Target, a SHOCT domain-containing protein from an unclassified Mammaliicoccus: MDKYEQLYLESEYNNIEYHFKTNALASVNKEYLNEVGVFLTNEFLILLNKKINKRFIIPTLNDIESKNGVFARKLEMYFDIDDALVSLDFYFKKERQNFSNHLNEIIQFHSNKVEEDREKERLKEEEEQEKERKRKNMPYEELKKLKELYDLDILTEEEYIIKRDELLEDYI

Starting minibinder: NDEIKEALAEVISLIRLLPGLEKIEKGQYSRDGDEEIEEEIAELKQELEAARARFRKILQQQQQQQQQQQ

Folding the sequences together gives this model.
Amino acid sequence: MDKYEQLYLESEYNNIEYHFKTNALASVNKEYLNEVGVFLTNEFLILLNKKINKRFIIPTLNDIESKNGVFARKLEMYFDIDDALVSLDFYFKKERQNFSNHLNEIIQFHSNKVEEDREKERLKEEEEQEKERKRKNMPYEELKKLKELYDLDILTEEEYIIKRDELLEDYI
Amino acid sequence: NDEIKEALAEVISLIRLLPGLEKIEKGQYSRDGDEEIEEEIAELKQELEAARARFRKILQQQQQQQQQQQ
Repeated sequence: MDKYEQLYLESEYNNIEYHFKTNALASVNKEYLNEVGVFLTNEFLILLNKKINKRFIIPTLNDIESKNGVFARKLEMYFDIDDALVSLDFYFKKERQNFSNHLNEIIQFHSNKVEEDREKERLKEEEEQEKERKRKNMPYEELKKLKELYDLDILTEEEYIIKRDELLEDYI
Repeated sequence: NDEIKEALAEVISLIRLLPGLEKIEKGQYSRDGDEEIEEEIAELKQELEAARARFRKILQQQQQQQQQQQ
């Protein structure tokens, strides 16, 4: 367990499981923060060292830029709500790739959840519209006629109930 | 001016990475594949020397342009 994992256990995040952890040099809004532990959870990018405790909400991530050339170890991220430009310099180019892969998986998870919530809302709306359509198209004339036959003793109570339920089957 | 700022930023970015890489090389951080660490440090040092050379060249070129435009 390294010093940044110890800080994580001592932090307010200790009950949140992270999916990826590395060390990197960090800057936020061009302020250099030195080396930090970098933690990805399902909702947060968390940067920790002895002096720094910052978190950023991943669904608010607006822009990601992978630098090239001598900056091939650098990744820049912009978070809308915090108005924060977060810059990470990884020690290895492969670490930047691994971080980006995990971050993209988390972003995709949130995108899929939004689509699932929209689909649920759409299906709920369709169900309510179908209920309203059925209520408007209730076979009132047929039900009234059936009631008249029962009131005239042409149908038994059992026959009336069976036929009534048959009429209502497509409308309930 | 922006070219000079960018060239200097390249040098600073690479210089900042060296202490952490040296700690990793000494085994002070948990890391796989230590052969990659020596290669990465050598690559970083080579990139740093190239970045320093680019910065000096750009500075020299800017000074030459200012002298010609007087």

All structures and binding outcomes described here were computed, not measured.

Trial 1 combined Glu10Gln, Leu17Val and Arg31Lys, and gave a far poorer predicted binder than the starting design. On the binder's first helix, Glu10 had rested against target Val70 and Phe71, and Leu17 against target Leu25, Asp89 and Tyr91. Arg31, in the binder's loop, had formed a salt bridge with target Glu95. The variant could not be placed reliably, so its contacts were unknown, and it was discarded.

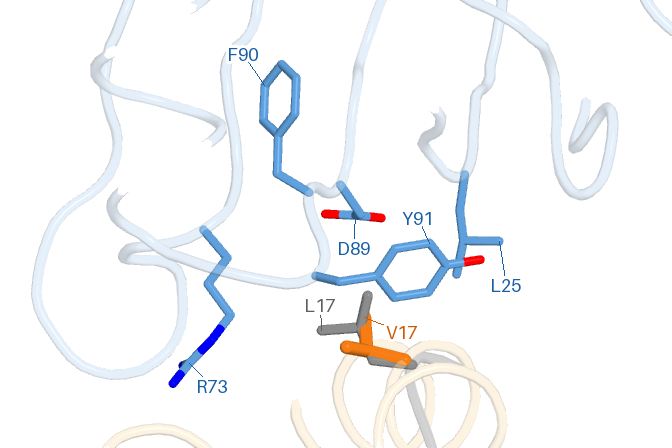
Leu17Val near target Leu25, Asp89 and Tyr91, with the old side chain gray, the new one orange and target residues blue. Only one of the repeated predictions is pictured each time, with dashes for its possible hydrogen bonds; the discussion ignores those that don't recur across predictions.

Trial 2 introduced Ser13Gly, Leu21Phe and Glu43Thr, and predicted affinity decreased. Binder Ser13 had touched target Phe71, Leu21 had lain against target Tyr91 and Phe92, and Glu43, on the second helix, had paired with target Lys93. Glycine and threonine may have weakened the helices, but no dependable binding geometry emerged to show the cause. The starting design was retained.

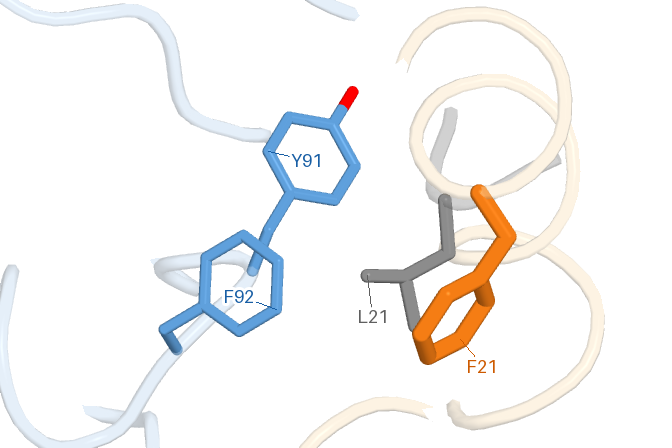
Leu21Phe beside target Tyr91 and Phe92.

In trial 3, Arg16Leu, Ile24Thr and Tyr29Lys were together computed to be strongly unfavorable. Binder Arg16 had leaned on target Tyr32, while in the loop Ile24 had met target Tyr91 and Phe92, and Tyr29 had hydrogen-bonded to target Glu35. Making these loop residues more polar plausibly suited the aromatic patch less well, although the variant's position was uncertain. None of the swaps was kept.

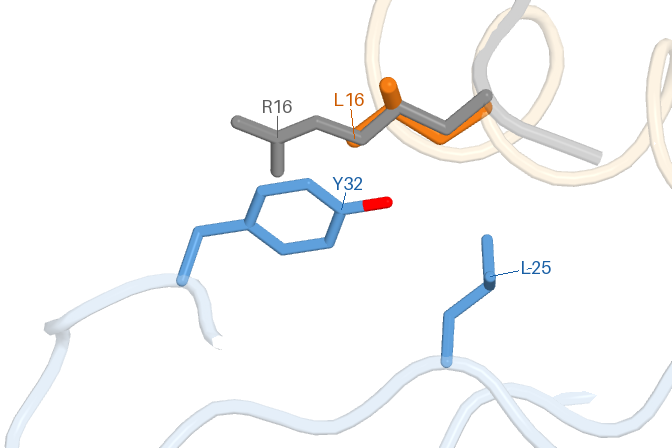
Arg16Leu near target Leu25 and Tyr32, with the variant overlaid on the earlier design's pose.

Trial 4 applied Glu25Gln, Glu43Asp and Ala50Ile, and the modelled interface improved greatly. On the binder's second helix, Ala50 had made no lasting contact, whereas Ile50 reached Phe71 in a target loop. The shorter Asp43 lost the salt bridge to target Lys93, and loop position 25 had no stable partner before or after. Elsewhere, binder Ser13 traded target Phe71 for a hydrogen bond to Lys74, Leu17 gained contact with target Arg73, Glu40 hydrogen-bonded to the target's Lys93 backbone, and Leu14 left target Val70.

Covering an aromatic ring with isoleucine was a plausible source of the gain, but no swap was tested alone. The variant became the best design so far.

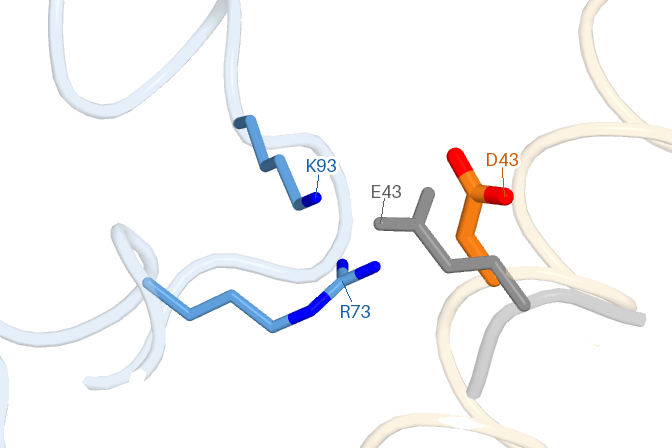
Glu43Asp beside target Arg73 and Lys93.

Trial 5 tested Glu10Gln alone on that design, and predicted affinity was essentially unchanged. Binder Glu10 had contacted target Phe71. Glutamine kept that contact, touched target Val70 and hydrogen-bonded to its backbone. The negative charge therefore seemed dispensable, but the added contacts brought no clear benefit and the swap was not adopted.

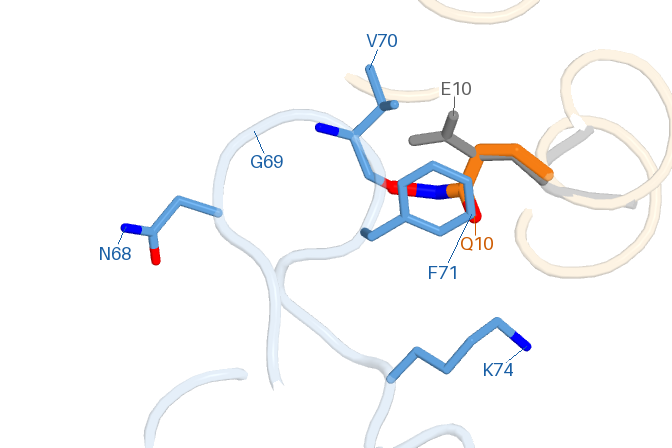
Glu10Gln near target Gly69, Val70 and Phe71.

With Leu17Val, Glu40Trp and Glu47Lys, the variant of trial 6 was predicted to bind far worse than the best design so far. Binder Glu40 had formed a salt bridge with target Arg73, and Glu47 with target Arg73 and Lys93. Removing both acids and putting lysine beside these basic residues probably spoiled the charge match, while valine shortened a well-surrounded side chain. Without a reliable model of the complex these effects remained conjectural, and the variant was dropped.

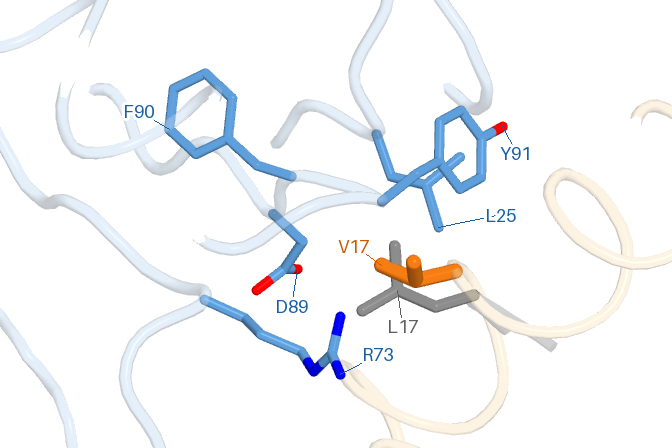
Leu17Val near target Leu25, Arg73 and Tyr91, with the variant overlaid on the earlier design's pose.

Trial 7 combined Glu40His, Glu47Thr and Arg54Ile, and predicted affinity decreased sharply. Binder Arg54 had lacked a regular partner, but the acids facing target Arg73 and Lys93 were again removed, this time without a charge reversal. That suggested a need for their salt bridges, though the variant had no well-defined placement. It was set aside.

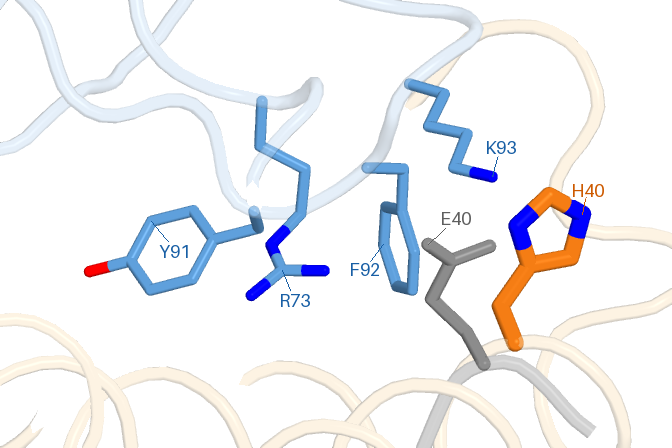
Glu40His among target Arg73, Tyr91, Phe92 and Lys93.

The single swap of trial 8, Ile37Tyr, was computed to be highly unfavorable and was not kept. Both side chains at this second-helix position contacted target Phe92. Binder Glu40 lost its hydrogen bond to the target's Lys93 backbone and gained a backbone hydrogen bond with target Arg73, while binder Ser13 regained target Phe71. The bulkier ring may have shifted how the helix sat, although these modest changes did not fully explain so large a loss.

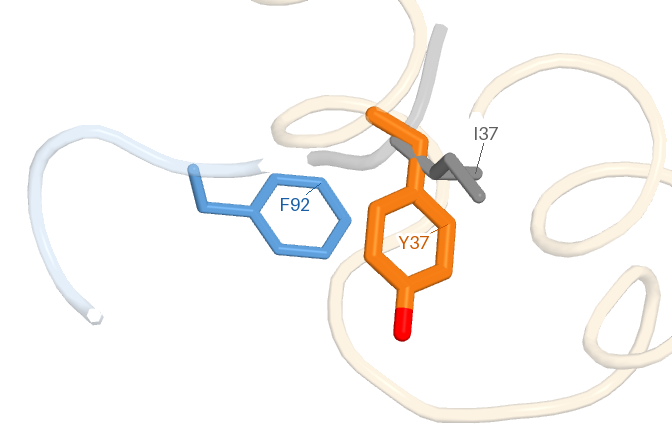
Ile37Tyr beside target Phe92.

Trial 9 isolated Arg16Leu and yielded a much poorer predicted binder. Leucine, on the first helix, still touched Tyr32 on a target strand, but the hydrogen bond between binder Ser13 and target Lys74 disappeared. Arginine's reach, or the attraction of its charged group to an aromatic ring, may have supplied something leucine could not. Arg16 stayed.

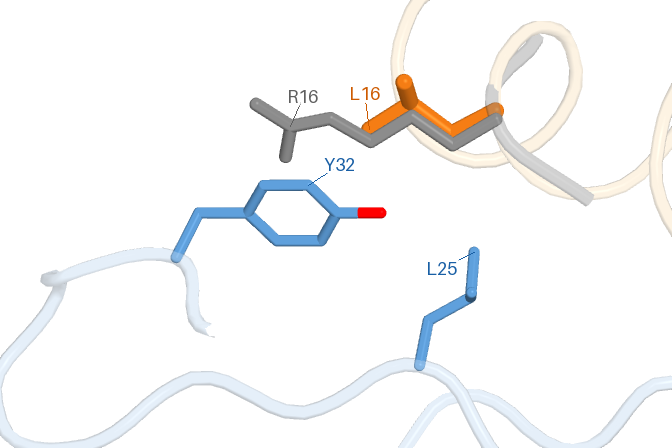
Arg16Leu near target Leu25 and Tyr32.

Trial 10 made the swap Glu6Tyr, and the modelled interface deteriorated. Near the start of the binder's first helix, Glu6 had only grazed target Lys67, whereas tyrosine lay against target Phe71. The contacts did not account for the result, and the swap was discarded.

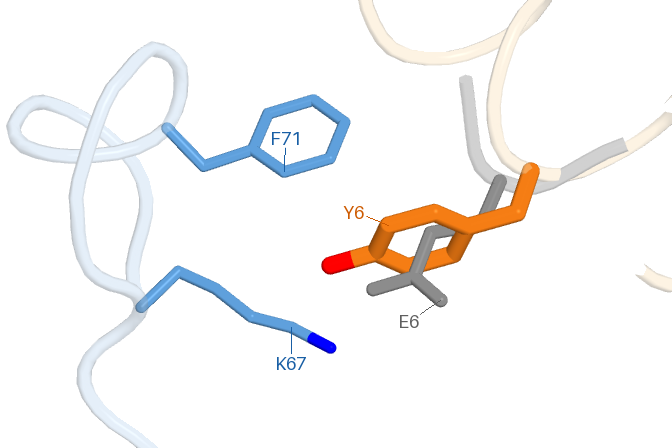
Glu6Tyr near target Lys67 and Phe71.

In trial 11, a variant carrying Ser13Glu, Leu14Ala and Glu36Tyr was predicted to bind much worse. Binder Ser13 had hydrogen-bonded to target Lys74, but Glu13 met target Val70 and Phe71 and came close to the like charge of Asp89. Binder Ala14 touched target Val70 rather than Phe71, and Tyr36 made a new contact with target Lys94. Binder Arg31 gained target Thr22, Phe92 and Glu95, but Arg16 lost target Tyr32 and Leu17 lost target Leu25. Repulsion and reduced nonpolar bulk may have displaced the first helix. The swaps were not carried forward.

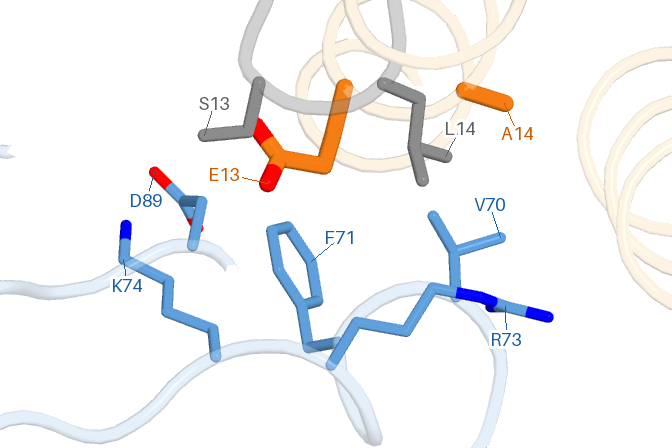
Ser13Glu and Leu14Ala near target Val70, Phe71, Lys74 and Asp89.

Trial 12 brought together Arg16Tyr, Ile24Gln and Ile50Phe, and predicted affinity decreased steeply. Each replaced binder residue had contacted an aromatic part of the target: Arg16 at Tyr32, Ile24 at Tyr91 and Phe92, and Ile50 at Phe71. Altered shape or polarity could have disturbed any of these sites, but the complex was too uncertain to show which. The best design so far was unchanged.

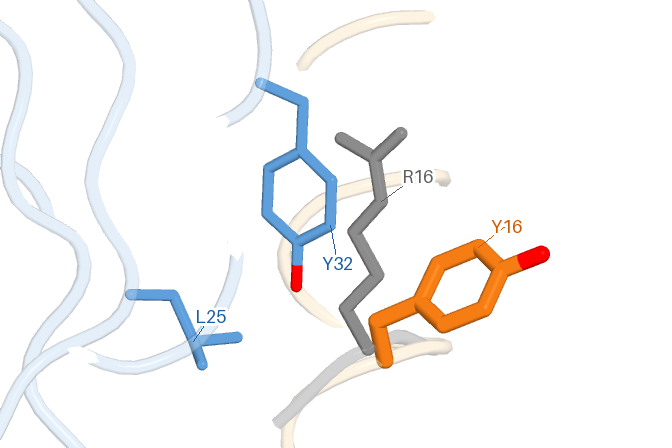
Arg16Tyr near target Leu25 and Tyr32, with the variant overlaid on the earlier design's pose.

In trial 13, Asp32Tyr was computed to be favorable. Asp32, in the binder's loop, had made no persistent contact. The tyrosine settled against target Phe92, Lys94 and Glu95, and hydrogen-bonded to Glu95, including its backbone, and to Asn98. Nearby, binder Tyr29 gained target Phe92, while binder Arg31 reached target Phe20 and hydrogen-bonded to the Lys21 backbone. A ring bearing a hydroxyl apparently suited this junction of an aromatic loop and a polar helix on the target. The variant became the best design so far.

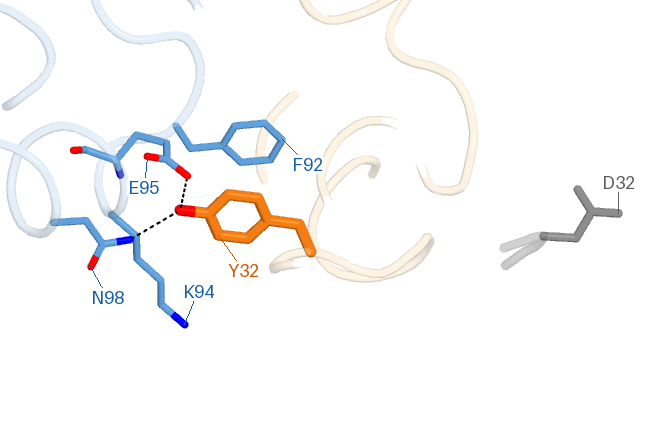
Asp32Tyr among target Phe92, Lys94, Glu95 and Asn98, with the old binder overlaid on the new pose.

Trial 14 added Lys5Glu, Leu17Val and Gln46Glu to that design, and the modelled interface deteriorated severely. Binder Val17 kept target Leu25 and Tyr91 but no longer reached Arg73 or Asp89. Binder Glu10 lost a hydrogen bond to the target's Val70 backbone, and Tyr29 and Arg31 lost their new packing, although the second helix gained contacts at target Val70 and Arg73. Binder positions 5 and 46 had no consistent partners in either design, which pointed to valine's shorter reach, but the added negative charge could also have contributed. The variant was dropped.

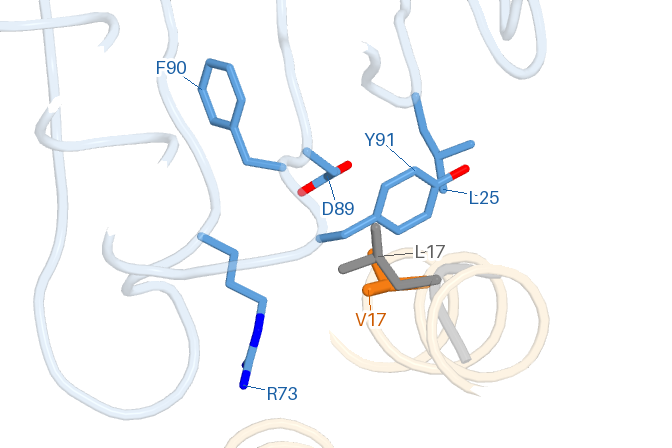
Leu17Val among target Leu25, Arg73, Asp89 and Tyr91.

Trial 15 combined Glu10Gln, Leu44Ala and Gln68His, and the variant was predicted to bind about as well as the best design so far. Binder Gln10 preserved the glutamate's contacts and added packing against target Val70. Ala44 only brushed target Arg73, where leucine had rested, and position 68 remained unengaged. Binder Leu14 lost target Phe71, and Leu17 lost target Leu25 and Asp89. These losses appeared to be tolerated or offset, but the swaps were not adopted.

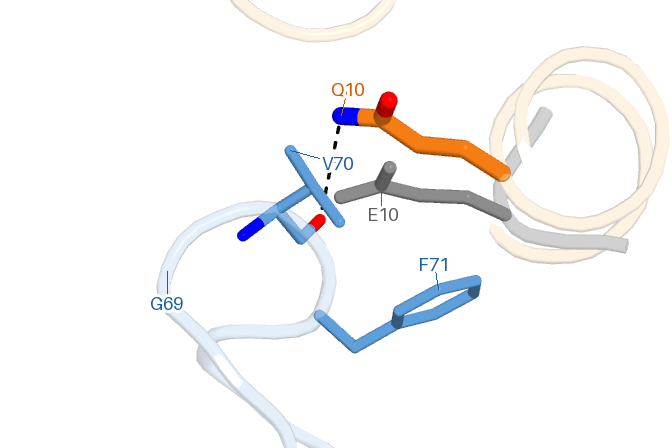
Glu10Gln beside target Gly69, Val70 and Phe71.

The best design overall came from trial 13 and carried Glu25Gln, Asp32Tyr, Glu43Asp and Ala50Ile. It was a far better predicted binder than the starting design, and its interface was modelled with confidence.

Final sequence: NDEIKEALAEVISLIRLLPGLEKIQKGQYSRYGDEEIEEEIADLKQELEIARARFRKILQQQQQQQQQQQ

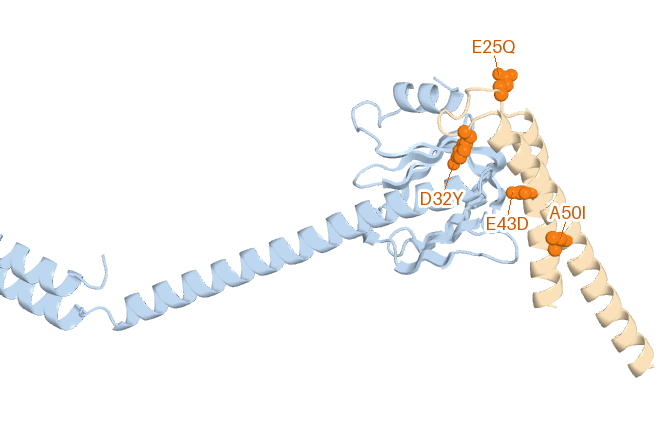
The final complex, with the target pale blue, the binder pale orange and side chains that differ from the start as orange spheres.

Overall, the predictions favored a binder that covered the target's aromatic loop residues and met its basic residues with acids. Binder Leu14 and Ile50 provided nonpolar cover for target Phe71, and Leu21, Ile24 and Ile37 did so for target Phe92. Leucine at binder position 17 spanned target Leu25, Arg73, Asp89 and Tyr91. Acids at binder positions 40, 43 and 47 complemented the patch formed by target Arg73 and Lys93, and the small, polar Ser13 hydrogen-bonded to target Lys74. Single swaps gave the clearest support to arginine at binder position 16, isoleucine at 37 and tyrosine at 32, which extended the interface along the target's Lys94 to Asn98 stretch. Binder position 10 accepted either glutamate or glutamine.

The predictions disfavored leucine at binder position 16 and tyrosine at 6 or 37, even though each touched an aromatic target residue. On the weaker evidence of combined swaps, they also argued against shortening binder Leu17, making Ile24 polar, removing the acids at 40 and 47, or placing an acid at 13 beside target Asp89.